# Mutational analysis of an antibody Fv against a TIGR00156 family protein

The target was a TIGR00156 family protein from Enterobacteriaceae: MVSSVEQPGYVQGGFTGPAPTQTSVSQAKKQWDDAWVVLEGNIIRQVGHELYEFRDSSGTVYVDIDNKYWMGQTASPADKVHIEGEVDRDWDGIKIDVKNIRVMK

The starting Fv, with its heavy (HC) and light (LC) chains each numbered sequentially, was: VH: EVKLVESGGGLVKPGGSLKLSCTASGIRLSSKMMSWVRQIPEKRLEWVASIDKKENIYYPDSVKGRFTISRDNVRNILYLQMSSLRSEDTALYYCARHGDNDYWGQGTLVTVSS VL: DIVMTQAAFSNPVTLGTSASISCRSTKSNSDDLLEGGVYWYLQKPGQSPQLLIYQDSQRFSGVPDRFSSSGSGTDFTLRISRVEAEDVGVYYCAQFDLMTVTFGGGTKLEIK

The predicted pose of the binder on its target:
């Protein structure tokens, strides 16, 4: 049943149906290539220019974070971070292509 | 149906440069990670470069700073620019894709000799 | 750095019997970050390498089920049951990682 009452100001848009929920590193490694994942954990160390090790309670995975997505934020290994992105599965393994990072200080 | 053809090999003196090409048909080189692998006279296979679909690039220490992998997505050609060549770079150079879509070319021979 | 070690020669085998080819890595495949896995290739004389097994245990398309891979940690084995004349060649193991690929030195399989 669609509501007939319109609120002042439009909803800015966006999809209101099912959305990805937070998962774990171990579960992310089971997803299809290009699957969207939402993870919470710590960036442990930088291993390349835009490549990092990310860890949660379930394991460790490489994450690729373009400098533009940092948005001026900084994180130490002690800072909890929220990341969202796509599984990038290829013949050399898996990494997460991060599209959004939020440092939780 | 899938064909990878390497070219550009030849004889070159130490310190010289050479650019290898890999022309592909039946696949898009930009769709998955591609590599260059060489086969050394001792029959050893050695990986020398990879480029992924986002154009992240990887090299072993043995060629880092001397070799550059690149990809022309419009022409569907993979390149390996080699500089400061040494005798130990003498090998048959393969263009390859690995995994569940494993394809190798026939190789192009590079000989580095005085 | 990862080193993959293979013996240069396998014992010559009688057609129809089993052969095993061993490969040892200096880095354990139980490492969380080593996700590409172990690959096995056959190279016949004058040919490019052809894939047999990828990502530890997956048989490549068209490879018969008499080829299988086993092992964990640092020790890996390719098993060939009911060896055929077409199996002659050099077998390479390889370890694939996000940032590196390392090949073993190859093991030559010969038929008696």
């Amino acid at each position: 049943m669609v509501s007939s009452v319109e609120q002042p100001g439009y909803v800015q848009g966006g999809f209101t149906g099912p959305a990805p929920t937070q998962t774990s590193v171990s579960q992310a490694k089971k997803q299809w290539d290009d699957a969207w994942v939402v993870l919470e954990g710590n960036i442990i160390r930088q291993v390349g220019h835009e490549l990092y090790e990310f860890r949660d309670s379930s394991g460790t995975v490489y994450v690729d974070i373009d400098n533009k997505y940092w948005m001026g934020q900084t994180a130490s290994p002690a800072d909890k971070v929220h990341i969202e992105g796509e599984v990038d599965r290829d013949w050399d393994g898996i990494k997460i292509d991060v599209k959004n990072i939020r440092v939780m200080k | 149906e899938v064909k990878l053809v390497e070219s550009g090999g030849g004889l070159v003196k130490p310190g010289g440069s050479l650019k290898l090409s890999c022309t592909a048909s039946g696949i898009r080189l930009s769709s998955k990670m591609m590599s260059w692998v060489r086969q050394i006279p001792e029959k050893r296979l050695e990986w020398v470069a990879s480029i992924d679909k986002k154009e992240n690039i990887y090299y072993p220490d043995s060629v880092k700073g001397r070799f550059t992998i690149s990809r022309d997505n419009v022409r569907n050609i993979l390149y390996l620019q080699m500089s400061s060549l040494r005798s130990e770079d003498t090998a048959l150079y393969y263009c390859a894709r690995h995994g569940d879509n494993d394809y190798w070319g026939q190789g192009t021979l590079v000989t580095v000799s005085s | 750095d990862i080193v993959m070690t293979q013996a240069a020669f396998s014992n010559p085998v009688t057609l129809g019997t089993s052969a095993s080819i061993s490969c040892r890595s200096t880095k354990s495949n139980s490492d969380d970050l080593l996700e590409g896995g172990v690959y096995w290739y056959l190279q016949k004389p004058g040919q490019s390498p052809q894939l047999l097994i990828y990502q530890d245990s997956q048989r490549f398309s068209g490879v018969p089920d008499r080829f299988s891979s086993s092992g964990s940690g640092t020790d890996f084995t390719l098993r060939i049951s009911r060896v055929e004349a077409e199996d002659v060649g050099v077998y390479y193991c390889a370890q694939f990682d996000l940032m590196t690929v390392t090949f073993g030195g190859g093991t030559k399989l010969e038929i008696k």

Nothing was measured in the laboratory, and every structure and outcome described here was a computational prediction.

## 1. HC H98Y and LC L34P/G37L

After HC H98Y and LC L34P/G37L, the Fv was predicted to bind more loosely than the starting design, which remained the template. HC His98, in CDR-H3, had rested against target Trp91, whereas neither LC position, both in CDR-L1, had made a stable contact. The variant could not be placed reliably on the target, and the loss could not be assigned to one mutation.

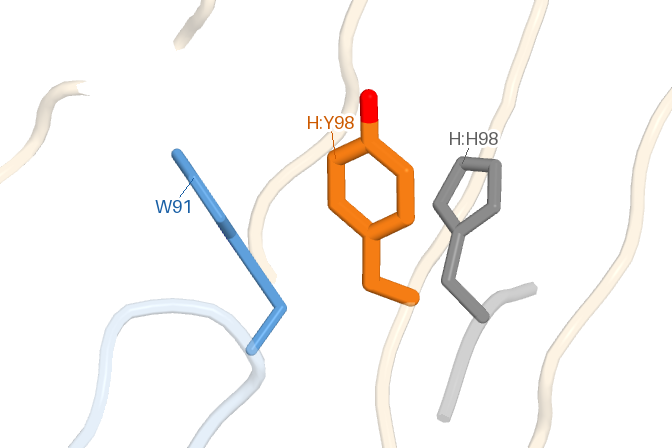
HC H98Y beside target Trp91, with the old side chain in gray, the new one in orange and the target in blue. The close-ups each come from a single predicted structure, whose polar contacts are dashed; the text goes by what most predictions agree on, which may be fewer bonds.

## 2. LC G37L

As for LC G37L alone, the prediction was again looser binding, and the template was kept. LC Gly37 had no persistent target partner, and the leucine variant gave no dependable complex. The added bulk may have disturbed CDR-L1 in this sequence background, but the contacts offered no explanation.

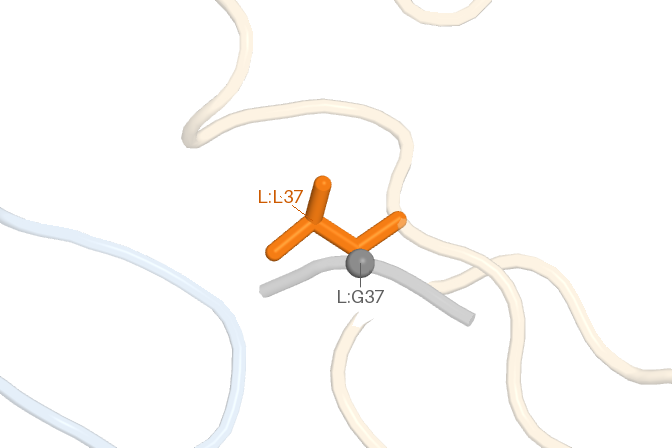
LC G37L, with no target residue near enough to be drawn.

## 3. HC M33A and LC L34P

The computed verdict on HC M33A with LC L34P was improved binding, and this design became the template. In CDR-H1, HC Ala33 kept the backbone hydrogen bonds to target Asp90 and Trp91 and still lay against the tryptophan, giving up only methionine's contact with target Asp92. LC residue 34 made no lasting contact as either leucine or proline.

Elsewhere, HC Lys32 gained a hydrogen bond to the backbone of target Arg89 and LC Met99 reached target Asp90 and Trp91, while HC Asp52 lost its salt bridge to target Lys95. Alanine may have eased the fit around the target's Trp91 loop, or proline may have stiffened CDR-L1 usefully; the two effects were not separated.

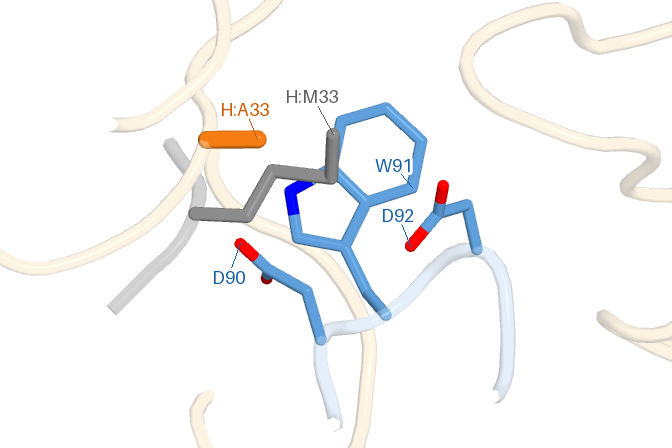
HC M33A with target Asp90, Trp91 and Asp92.

## 4. HC K32H/K53Y and LC F96L

In the variant carrying HC K32H/K53Y and LC F96L, the modelled interaction was far weaker than in the template. HC Lys32 had engaged target Arg89 and Asp90, HC Lys53 had formed a salt bridge with target Asp88, and LC Phe96 had leaned on target Trp91. No reliable complex emerged, and the design was dropped. Removing positive charges beside an acidic stretch was a plausible cause, although the smaller side chain at LC 96 could also have contributed.

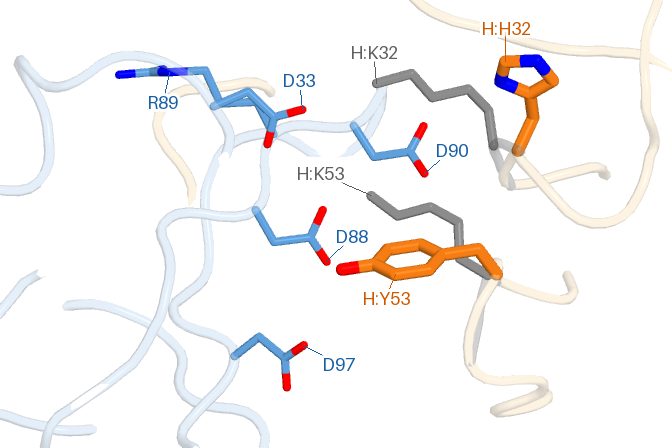
HC K53Y and K32H, overlaid on the template's pose, with target Asp33, Asp88, Arg89, Asp90 and Asp97.

## 5. HC H98F and LC D31E/D32E

HC H98F with LC D31E/D32E was predicted to be unfavorable for binding and was not retained. HC Phe98 met target Trp91 as histidine had, and LC residue 31 remained without a regular partner. LC Asp32 had hydrogen-bonded to the backbone of target Thr60. The longer glutamate still bonded to that threonine but came close to target Glu53, suggesting charge repulsion. LC Met99 also lost its hold on target Asp90 and Trp91.

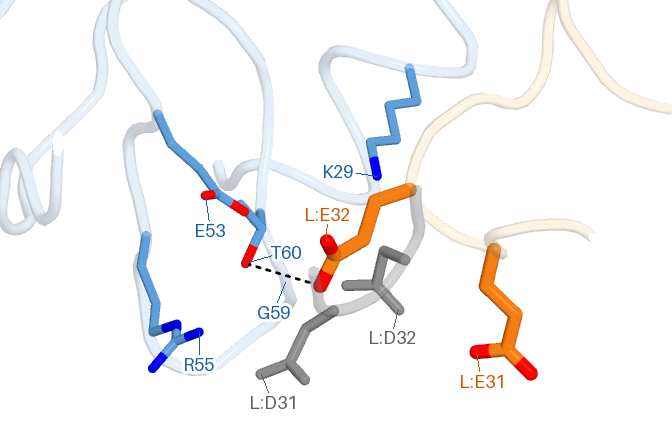
LC D32E and D31E with target Lys29, Glu53, Arg55, Gly59 and Thr60.

## 6. HC A33W

With HC A33W, the predicted association deteriorated, and alanine was kept. HC Ala33 had sat close enough to target Asp90 and Trp91 to bond to both through its backbone. The variant's placement was uncertain, but a bulky, rigid indole probably left too little room for so close an approach.

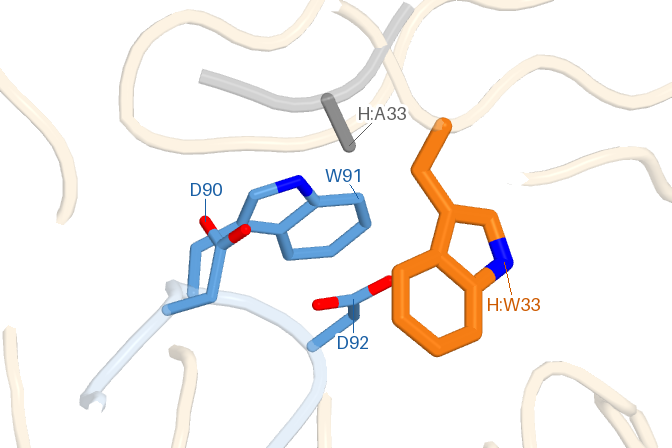
HC A33W with target Asp90, Trp91 and Asp92.

## 7. LC N29T/L33F/L98W

After LC N29T/L33F/L98W, the Fv was expected to bind about as before, and the template stood. LC residue 29 made no stable contact in either form. LC Phe33 added target Thr60 and Val61 to leucine's contacts with Glu53 and Tyr62, while LC residue 98 left target Tyr62 to lie along target residues 88–90 and 93–95.

The Fv shifted, however, so that HC Lys32 lost target Arg89 and Asp90, and HC Asp52 approached the like-charged target Asp88. The broader aromatic contacts were apparently offset by these costs.

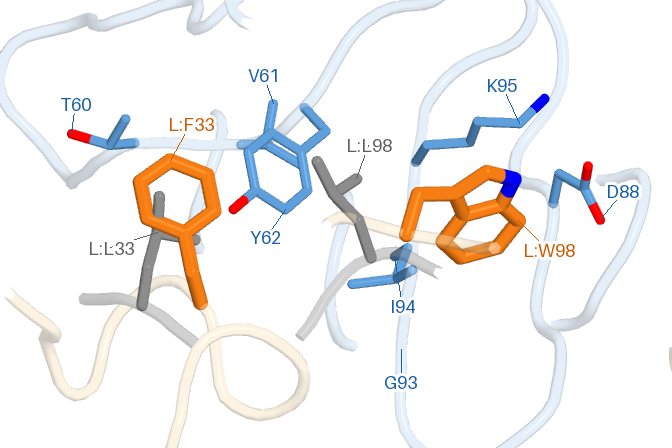
LC L98W and L33F with target Thr60, Val61, Tyr62, Asp88, Gly93, Ile94 and Lys95.

## 8. LC G37L

As for LC G37L on the template containing HC M33A and LC L34P, the prediction was tighter binding, and the mutation was carried forward. Unlike glycine, LC Leu37 reached target Asp92. LC Gly36 lost its backbone hydrogen bond to that residue, but LC Asp32 gained contacts with target Thr60, and LC Leu33 with target Val61.

The same mutation had been unfavorable in design 2, so its effect depended on the background. One or both of the intervening mutations presumably positioned the loops so that leucine could be accommodated.

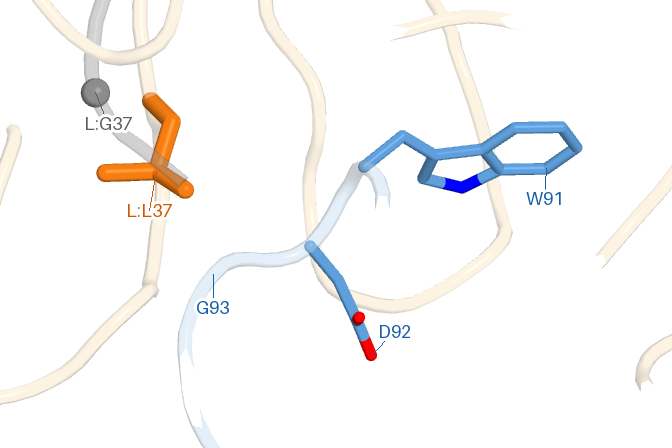
LC G37L with target Trp91, Asp92 and Gly93.

## 9. HC S35P and LC D32G/L98E

The computed verdict on HC S35P with LC D32G/L98E was greatly worsened binding, and all were discarded. HC Ser35 had adjoined target Trp91, LC Asp32 had formed a salt bridge with target Lys29 and hydrogen bonds with target Thr60, and LC Leu98 had covered target Leu51 and Tyr62. With no trustworthy complex to inspect, each mutation remained suspect: proline could distort a strand, glycine removed a bonding side chain, and glutamate brought charge to a hydrophobic patch.

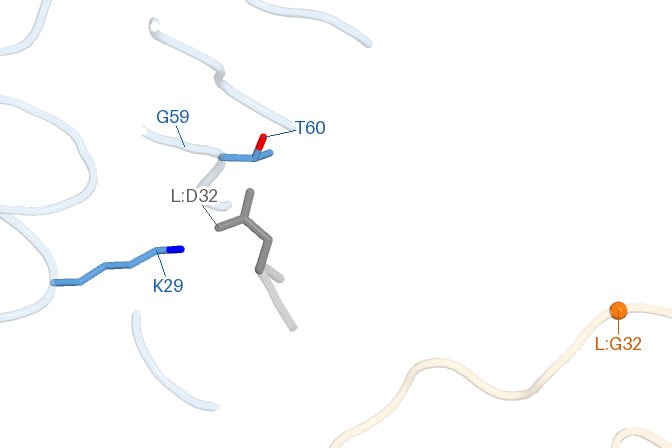
LC D32G, overlaid on the template's pose, with target Lys29, Gly59 and Thr60.

## 10. LC D31A/E35G/F96M

In the LC D31A/E35G/F96M variant, the modelled interaction was stronger than in the template, which it replaced. LC Ala31 gained a hydrogen bond from its backbone to target Lys29, and LC Met96 touched both target Trp91 and Asp92, where phenylalanine had met only the former. LC Gly35 merely grazed target Tyr62, having lost glutamate's hydrogen bond to it and a salt bridge to target Arg45.

LC Lys27 now bonded to target Tyr62 instead. Greater flexibility at LC 35 and 96 may have improved the fit enough to outweigh the lost interactions, though no mutation was tested alone.

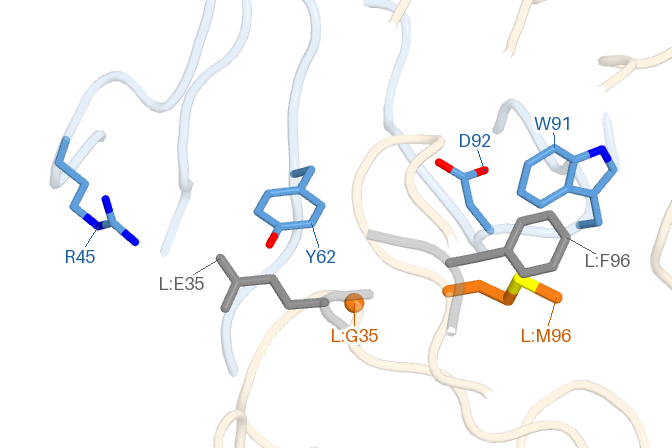
LC E35G and F96M with target Arg45, Tyr62, Trp91 and Asp92.

## 11. LC L33E/M96Y

LC L33E/M96Y was computed to be unfavorable for binding and was set aside. LC Leu33 had only brushed target Lys29 and Thr60, and glutamate found no stable partner. LC Tyr96 retained target Trp91 but lost Asp92, while hydrogen bonds from HC Ala33 to target Trp91 and from LC Lys27 to target Tyr62 disappeared. A rigid ring at LC 96 may have followed the target loop less well than methionine.

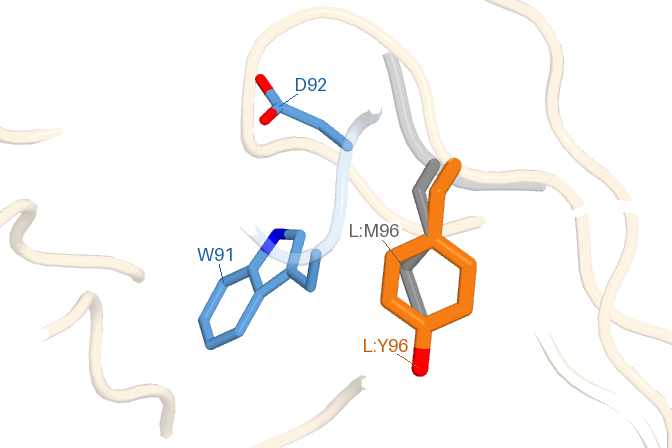
LC M96Y with target Trp91 and Asp92.

## 12. HC S35E/H98I and LC L37K

With HC S35E/H98I and LC L37K, the predicted association deteriorated sharply, leaving the template unchanged. HC His98 and, marginally, HC Ser35 had bordered target Trp91, and LC Leu37 had lain against target Asp92 and Gly93. No credible binding geometry was obtained. Although lysine might seem a good partner for aspartate, new charges and a branched isoleucine may have disrupted the tryptophan's close-fitting surroundings.

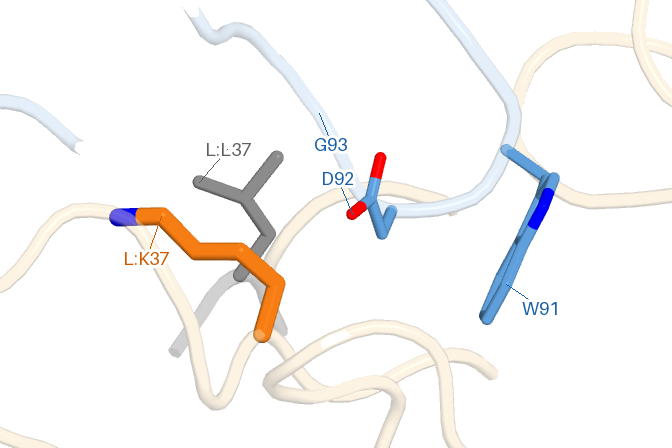
LC L37K with target Trp91, Asp92 and Gly93.

## 13. HC A33Y and LC G35E/L37Y

After HC A33Y and LC G35E/L37Y, the Fv was predicted to bind far more loosely, and the design was rejected. HC Tyr33 touched target Trp91 and Asp92 but lacked alanine's backbone hydrogen bonds. LC Tyr37 exchanged target Asp92 for Ile94, and the restored LC Glu35 only skimmed target Lys29. The Fv moved, and HC Lys54 lost its salt bridge to target Asp97. Together with design 6, this suggested crowding by aromatic rings at HC 33, although the LC mutations may have shared responsibility.

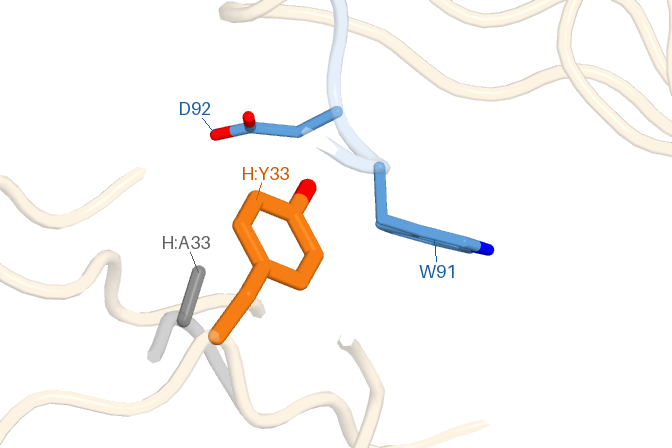
HC A33Y with target Trp91 and Asp92, the template being overlaid on the new pose.

## 14. HC H98M and LC D32Q/P34Y

Regarding HC H98M with LC D32Q/P34Y, the prediction was much looser binding, so the template was retained. HC Met98 preserved the contact with target Trp91, but LC Gln32 lost aspartate's backbone hydrogen bonding to target Thr60. LC Pro34 had by this stage settled against target Glu53, Thr60, Val61 and Tyr62, whereas tyrosine reached only Tyr62. The loss probably reflected CDR-L1 lifting away from these target strands.

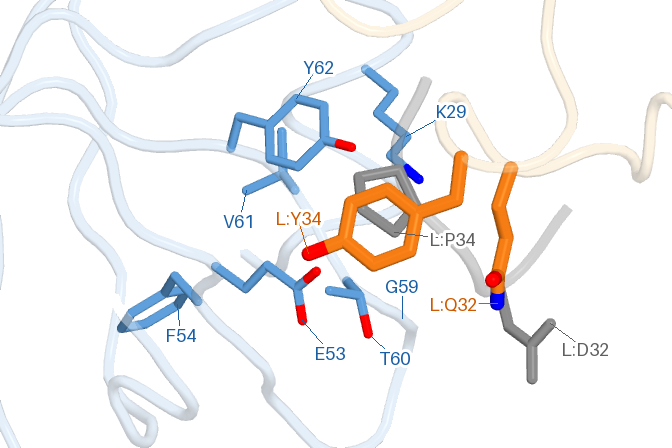
LC P34Y and D32Q with target Lys29, Glu53, Phe54 and Gly59 through Tyr62.

## 15. HC K32S and LC L33Y/M99L

The computed verdict on HC K32S with LC L33Y/M99L was improved binding, and this design became the template. HC Ser32 hydrogen-bonded to target Asp90, which lysine had simply lain against. LC Leu99 lost target Asp90 but kept methionine's contacts with Trp91 and Asp92, including the backbone hydrogen bond, while LC Tyr33 remained peripheral.

The backbones of LC Ala31 and Asp32 gained hydrogen bonds to target Thr60 and Arg55, respectively, although HC Lys54 lost a salt bridge to target Asp64. Better hydrogen bonding by both chains may have explained the gain.

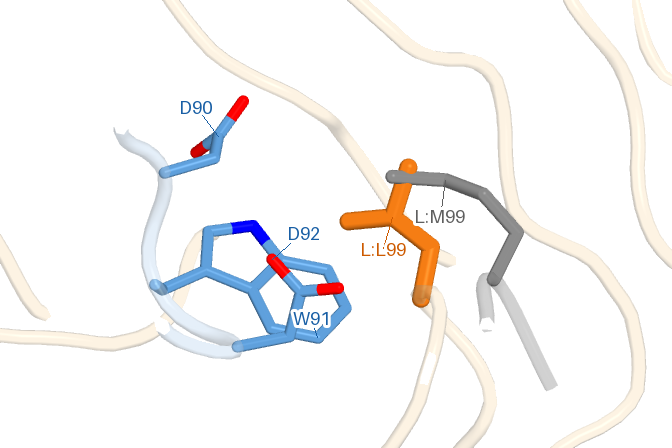
LC M99L with target Asp90, Trp91 and Asp92.

## 16. LC P34G/L99V

In the LC P34G/L99V variant, the modelled interaction was far weaker than in the template, and neither mutation was kept. LC Pro34 had fitted against target Glu53 and Thr60 through Tyr62, and LC Leu99 against target Trp91 and Asp92. The variant could not be positioned with confidence. Glycine probably removed both packing surface and loop rigidity, and valine may have been too short to replace leucine.

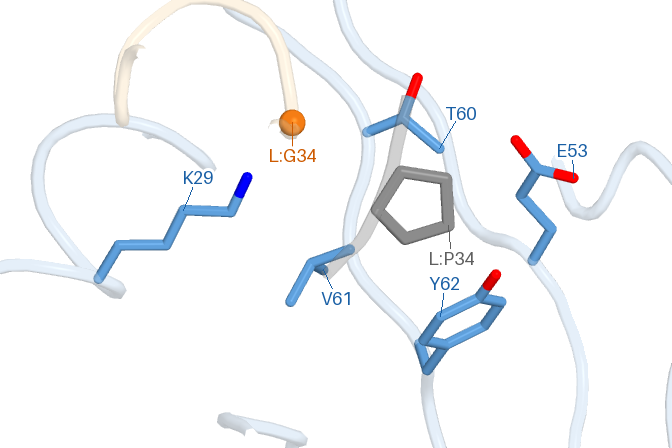
LC P34G with target Lys29, Glu53, Thr60, Val61 and Tyr62.

## The resulting design and the target's preferences

Design 15 was the best overall and was predicted to bind far better than the starting Fv. It carried HC K32S/M33A and LC D31A/L33Y/L34P/E35G/G37L/F96M/M99L.

Its sequence was: VH: EVKLVESGGGLVKPGGSLKLSCTASGIRLSSSAMSWVRQIPEKRLEWVASIDKKENIYYPDSVKGRFTISRDNVRNILYLQMSSLRSEDTALYYCARHGDNDYWGQGTLVTVSS VL: DIVMTQAAFSNPVTLGTSASISCRSTKSNSADYPGGLVYWYLQKPGQSPQLLIYQDSQRFSGVPDRFSSSGSGTDFTLRISRVEAEDVGVYYCAQMDLLTVTFGGGTKLEIK

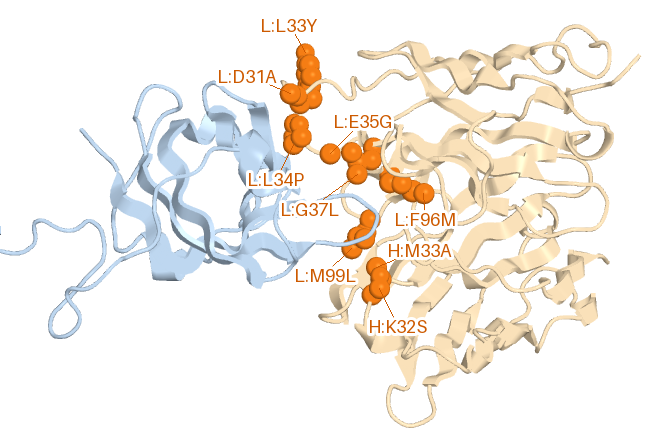
The final complex, with the target in pale blue, the Fv in pale orange and side chains that differ from the start as orange spheres.

The predictions favored a binder that enclosed the target's Asp90–Trp91–Asp92 loop. The preferred arrangement had a small HC Ala33 bonding through its backbone, a short polar HC Ser32, and HC His98 and LC Tyr39 beside the tryptophan. Nonaromatic hydrophobic side chains at LC 37, 96, 99 and 101 completed the enclosure, while HC Lys53 and Lys54 supplied positive charge to target Asp33, Asp88 and Asp97. On the target strands around Thr60 and Tyr62, the models favored backbone hydrogen bonds from LC 31 and 32, a compact proline at LC 34 and a hydrophobic residue at LC 98.

The predictions disfavored aromatic bulk at HC 33, new charges around target Trp91, a longer acidic side chain near target Glu53, and replacement of HC Lys53, LC Asp32 or LC Pro34. Most of these preferences were inferred from combined mutations, and LC G37L showed that even an isolated mutation could reverse its predicted effect on a different template.